Nanobody design against ribosomal protein bS6

The binder covers a face of the beta sheet of small ribosomal subunit protein bS6, along with a neighboring loop and part of a helix. This surface mixes hydrophobic side chains with charged ones. Every complex described here is a model, and every binding outcome is predicted from such models, not measured.

Target sequence: MDRFYEVMFIVRPDLAEEEVDKIIASLEQTVTNGGGTIRSTEKMGRRKLAYLVRKFSEGNYILLTVDADGPLVAELERRLRVTEQVIKFITVRMDEEEKRLNKIKAIRASRTKVSDQPAAVEAAEAPAAPAAQEESAPASA

Starting nanobody (VHH): QLQLVESGGGLVQAGGSMRLSCAASRNVAYMIMGWHRQAPGKQRELVAKILLTSQYVADSVKGRFTISRDNTKNTVYLQMNSLKVEDTAVYYCAAVDLMFEEEYWGQGTQVTVSS

Numbering runs sequentially along each chain and follows no antibody scheme. Swaps are always in the binder, and each step applies them to the incumbent, the best design so far. They carry forward only if the variant becomes the new incumbent.

Step 1. L51F+F100Y+E103L. In CDR2, L51 rests against target E6. In CDR3, F100 sits among target I10, L49, A50, Y51, V53 and K88, while E103 grazes target K105. Predicted binding shows a large regression from the incumbent. The variant has no reliable placement on the target, so there are no new contacts to show which swap is responsible.

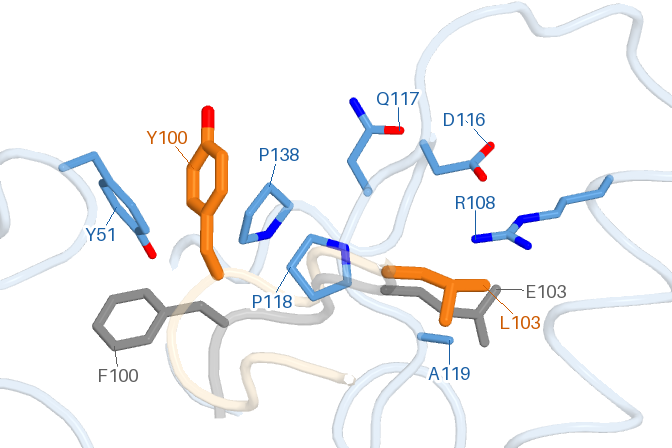
F100Y and E103L near target Y51, R108 and P118, with old side chains in gray, new ones in orange and target residues in blue. Throughout, dashed lines are the polar contacts of just the one model drawn; some don't hold up in repeat predictions, and the text doesn't count them.

Step 2. A29L+I32N+E102M. In CDR1, A29 lightly touches target M44 and I32 lies against target E97; in CDR3, E102 brushes target A50. With these swaps in place, the binder is predicted to bind much worse. Its position on the target is uncertain. A polar asparagine at 32 may give up useful packing, but that effect cannot be separated from the other two.

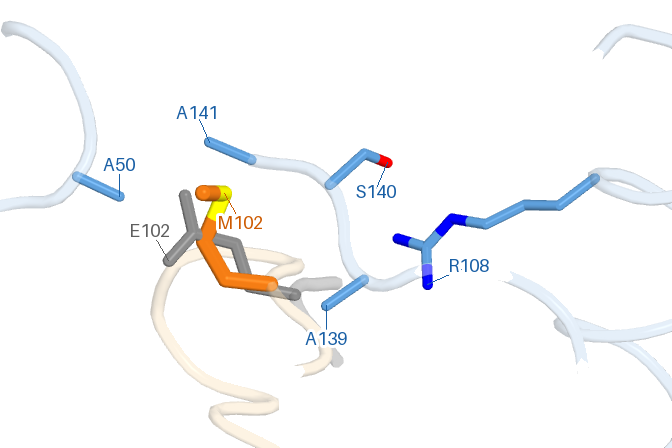
E102M, with the variant laid onto the earlier design's pose, near target A50, R108 and A139.

Step 3. L51F+E103F. L51 contacts target E6, and E103 only just reaches target K105. Given these swaps, the variant is expected to fall short of the incumbent. In a shifted pose, F51 meets target V92 and M94, and F103 lies against target K105. Binder L52 trades target E42 for E6, and binder S54 loses target F4. The new aromatic contacts may not repay this disturbance of CDR2.

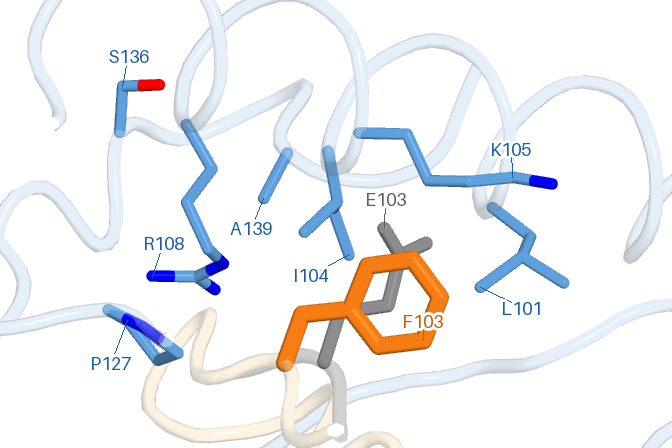
E103F with target L101, I104, K105 and R108.

Step 4. L52W+M99E. L52 in CDR2 touches target E42 and L63, and M99 in CDR3 lies across target M8, I10, K88, F89 and I90. The prediction is a regression from the incumbent. The pose shifts, and W52 spreads over target E6, M8, L63 and V92. E99 forms a salt bridge with target K88 and a hydrogen bond to target Y51, but leaves the hydrophobic patch. Binder Y30 also loses its packing against target M8 and R47. The polar gains seem a poor trade for lost packing, though either swap could be the cause.

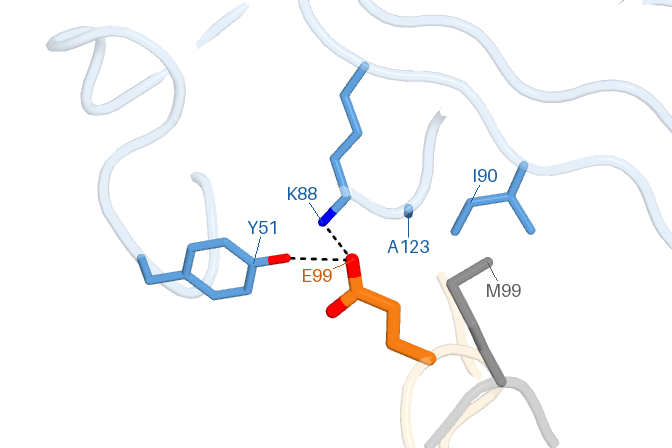
M99E, with the old binder laid onto the new pose, near target Y51, K88 and I90.

Step 5. S54T+F100M. S54 in CDR2 hydrogen-bonds to target E6 through both backbone and side chain, and touches target F4 and M94. F100 occupies the pocket between target I10, K88 and the L49 to V53 loop. With this pair in place, modeled binding is far worse. No dependable complex emerges. Threonine's extra methyl could crowd the hydrogen bonds, and flexible methionine could fill the pocket less well than a flat ring.

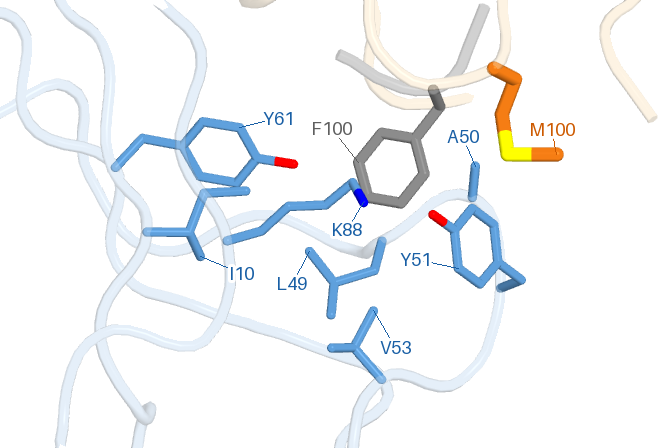
F100M among target I10, L49, Y51, V53 and K88.

Step 6. L51D. The leucine sits against target E6. The variant is expected to bind less well than the incumbent. The binder adopts a different pose, and D51 puts a negative charge close to that same glutamate. Repulsion and the loss of a hydrophobic side chain are both likely costs.

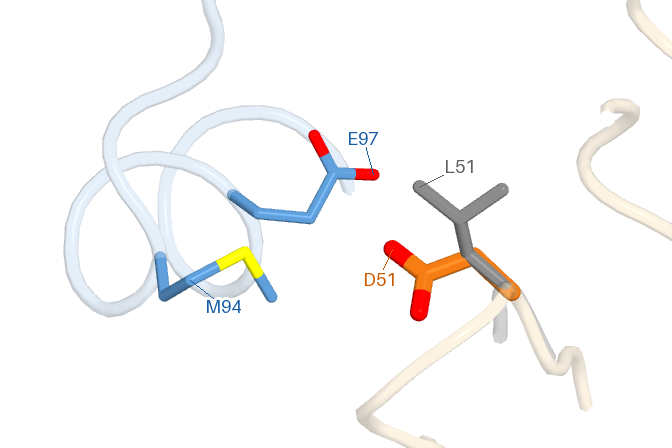
L51D, with the old binder laid onto the new pose, near target M94 and E97.

Step 7. K49E. K49 in CDR2 forms salt bridges with target E97 and E98. Computed binding regresses from the incumbent. The binder docks differently, with E49 paired to target R108. Reversing the charge probably makes the acidic stretch of helix an unfavorable neighbor, and the new salt bridge does not appear to compensate.

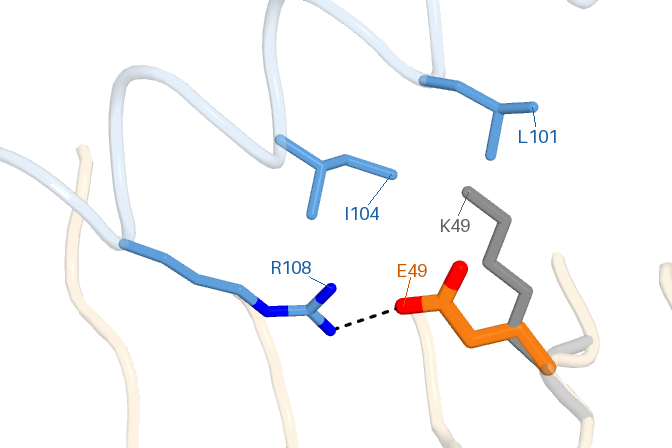
K49E, with the old binder laid onto the new pose, near target L101, I104 and R108.

Step 8. I32L+L52V+V57Y. I32 touches target E97, L52 touches target E42 and L63, and V57 in CDR2 has no persistent partner. With these swaps, the binder is predicted to bind better, and it becomes the incumbent. The pose shifts: L32 now meets target M94, V52 keeps both of the leucine's partners, and Y57 still makes no lasting contact. Binder M99 adds target F9. Reshaping the two aliphatic side chains may let the binder settle better onto the sheet, but no swap is isolated.

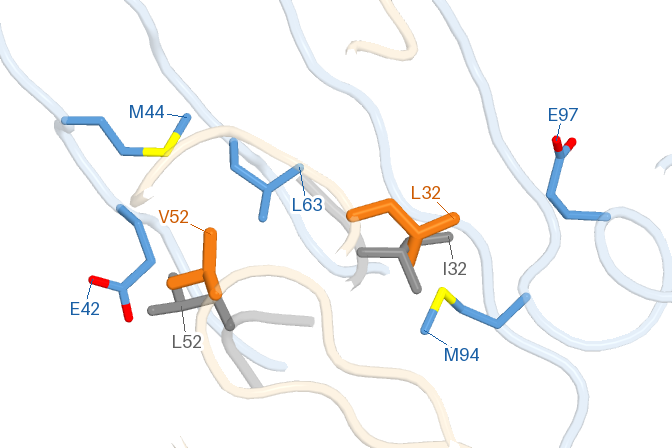
L52V and I32L with target E42, M44, L63, M94 and E97.

Step 9. F100I. The phenylalanine contacts target I10, L49, A50, Y51, V53 and K88. Given this swap alone, the variant is expected to fall far short of the incumbent. It cannot be placed with confidence. Hydrophobicity alone seems insufficient here, since a shorter, branched side chain lacks the ring's reach and flat face.

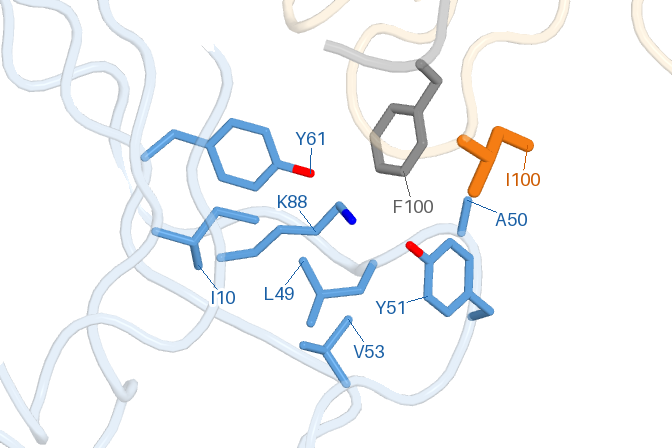
F100I among target I10, L49, A50, Y51, V53 and K88.

Step 10. L51F+Q55T. L51 now touches target E6, L63 and M94, while Q55 in CDR2 has no stable contact. The prediction is an improvement, and both swaps carry forward. F51 covers target E6, M8, V92 and M94, and T55 skims M94. As the pose shifts, binder T53 gains a backbone hydrogen bond to target E6, and binder M99 reaches target Y61. The ring plausibly covers more of the hydrophobic sheet. However, L51F also appears in the losing steps 1 and 3, so any benefit may depend on the accompanying residues.

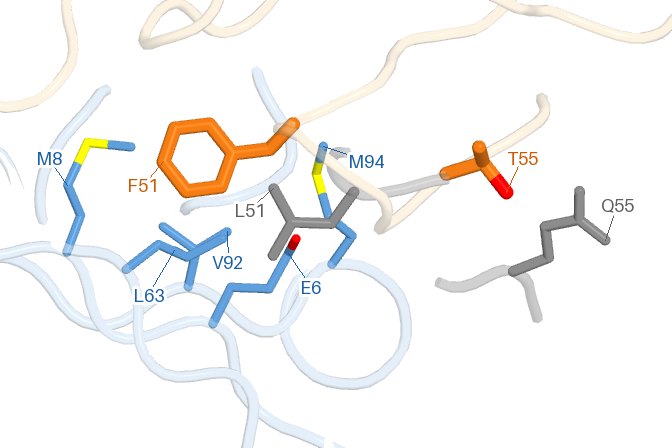
L51F and Q55T with target E6, M8, L63, V92 and M94.

Step 11. L98P. L98 in CDR3 leans on target I90. With proline in place, modeled binding is worse. P98 still touches I90, but the pose shifts, separating binder Y56 from target E98 and binder M99 from target Y61. Proline's restricted backbone may alter how CDR3 seats the binder.

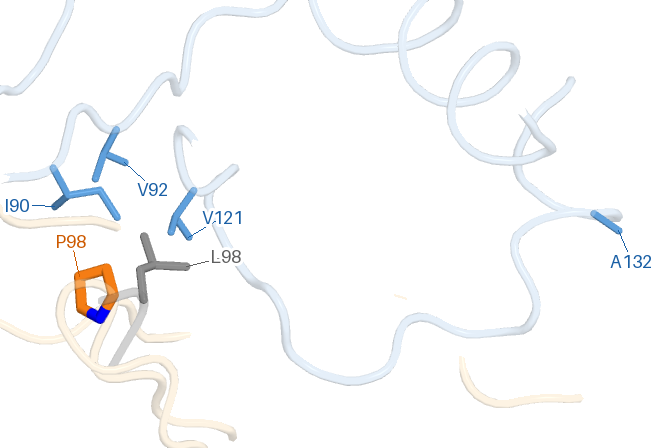
L98P near target I90 and V92.

Step 12. F100Y. F100 still lies between target I10, K88 and the L49 to V53 loop. The variant is expected to trail the incumbent by a wide margin. In a shifted pose, Y100 keeps target A50, Y51 and K88 but loses I10, L49 and V53. The only chemical difference is a hydroxyl, which suggests that the aliphatic part of the pocket has no room or polar partner for it.

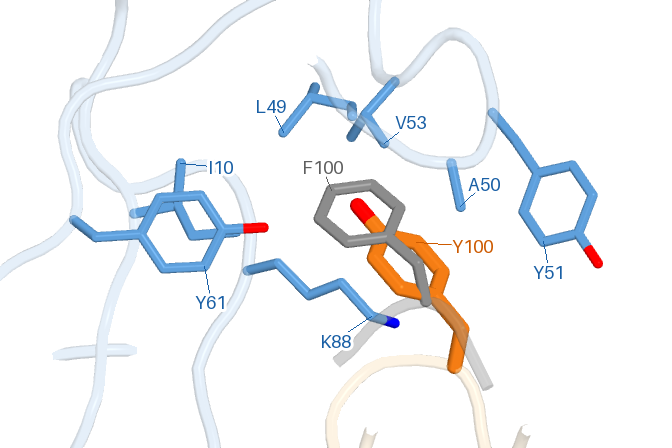
F100Y among target I10, L49, A50, Y51, V53 and K88.

Step 13. K49V+I50Y. K49 now lies along target M94, which its CDR2 neighbor I50 only grazes. Predicted binding is a regression from the incumbent. V49 makes slight contact with target L101, and Y50 finds no steady partner. The pose shifts, and binder L32 loses target M94 while binder M99 loses target Y61. Removing the long, positive lysine may loosen the hold on the helix, although the tyrosine could contribute.

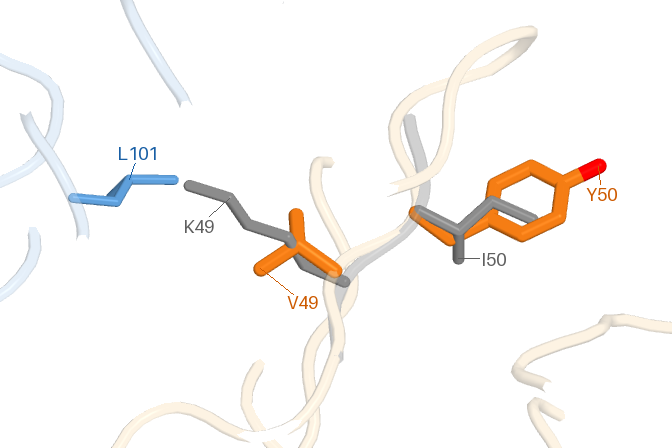
K49V and I50Y, with the old binder laid onto the new pose, near target L101.

Step 14. M99F+F100Y+E103L. M99 contacts target M8, F9, I10, Y61, K88, F89 and I90; F100 fills its pocket; and E103 lies against the like-charged target E135. With all three swaps, the binder is predicted to bind far worse. In a different pose, F99 keeps all of methionine's partners except F9, and L103 brushes target P118. Y100 hydrogen-bonds to the backbone of target A50 but touches only A50 and Y51. Step 12 suggests that F100Y could account for much of the loss.

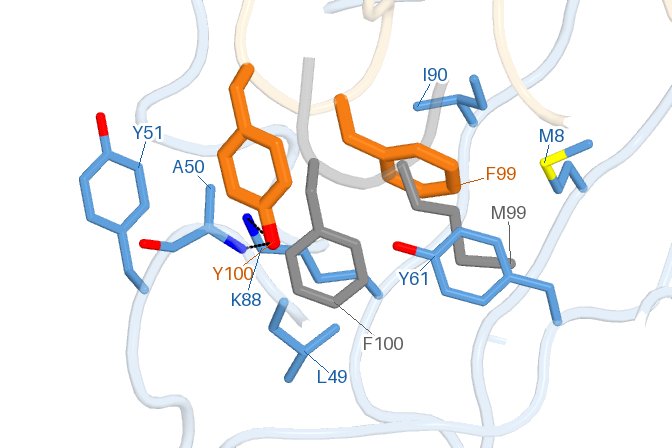
M99F and F100Y with target M8, A50, Y51, Y61, K88 and I90.

Step 15. L32F. L32 rests on target M94. Given this swap, the variant is expected to fall short of the incumbent. F32 reaches target V92, M94 and E97, and binder K49 regains its salt bridge to E97. In the shifted pose, however, binder F51 loses V92 and binder T53 loses its hydrogen bonds to target E6. The larger ring seems to gain its contacts at the expense of CDR2's hold on the sheet.

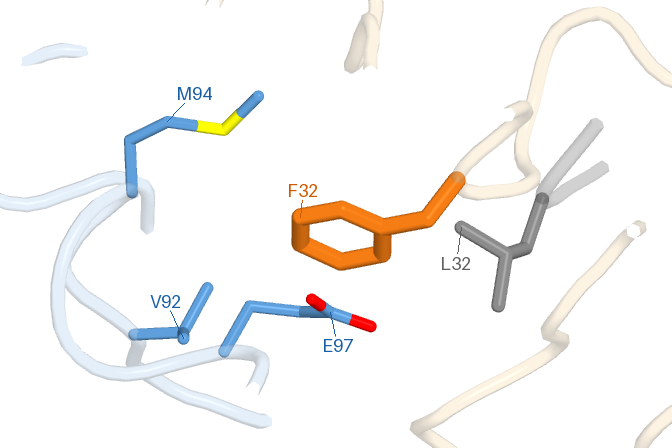
L32F with target V92, M94 and E97.

Step 16. T53H. T53 in CDR2 hydrogen-bonds to target E6 through backbone and side chain. Computed binding improves on the incumbent, and the swap is kept. The pose shifts, with H53 retaining the backbone bond to E6, lying against target F4, E6 and E42, and forming a hydrogen bond to E42. The imidazole probably suits this acidic patch because it offers both a packing surface and a donor with longer reach.

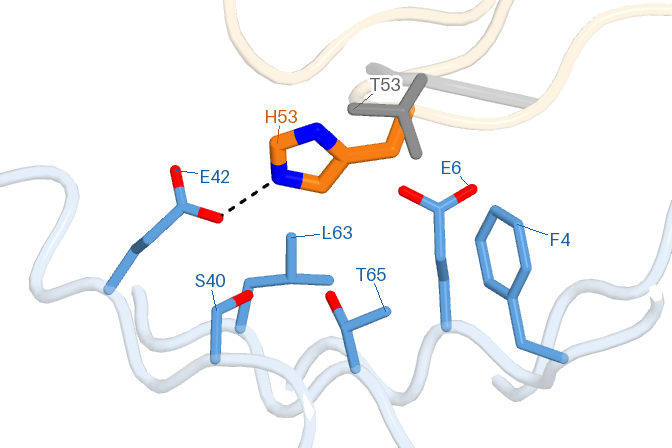
T53H with target F4, E6, S40, E42, L63 and T65.

The best design overall comes from step 16 and carries I32L+L51F+V57Y+L52V+Q55T+T53H. It is predicted to bind far better than the starting nanobody, and its interface is modeled with confidence.

Final sequence: QLQLVESGGGLVQAGGSMRLSCAASRNVAYMLMGWHRQAPGKQRELVAKIFVHSTYYADSVKGRFTISRDNTKNTVYLQMNSLKVEDTAVYYCAAVDLMFEEEYWGQGTQVTVSS

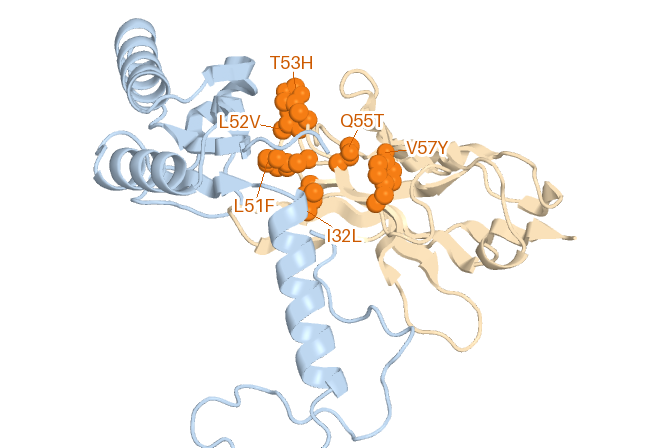
The whole final complex, with the target in pale blue, the binder in pale orange and side chains that differ from the start as orange spheres.

Against this target, the predictions favor a hydrophobic CDR3 tip: L98 on target I90, M99 across the sheet around target M8 and I10, and above all F100 in the pocket beside the L49 to V53 loop. In CDR2 they favor hydrogen bonding from H53 and S54 to target E6 and from H53 to target E42, with a positive K49 near target E98. Aromatic F51 and compact V52 cover the nearby hydrophobic surface, though their support comes only from combined swaps. In CDR1, a medium aliphatic residue at 32 fits against target M94, while N27 and Y30, neither of them varied, engage target R47.

The predictions disfavor a hydroxyl-bearing or branched replacement for F100, acidic residues at 49 or 51, proline at 98 and phenylalanine at 32. Less certainly, they also disfavor a charge at 99. New contacts tend to help when the existing CDR3 packing and the CDR2 backbone bonds to target E6 survive alongside them.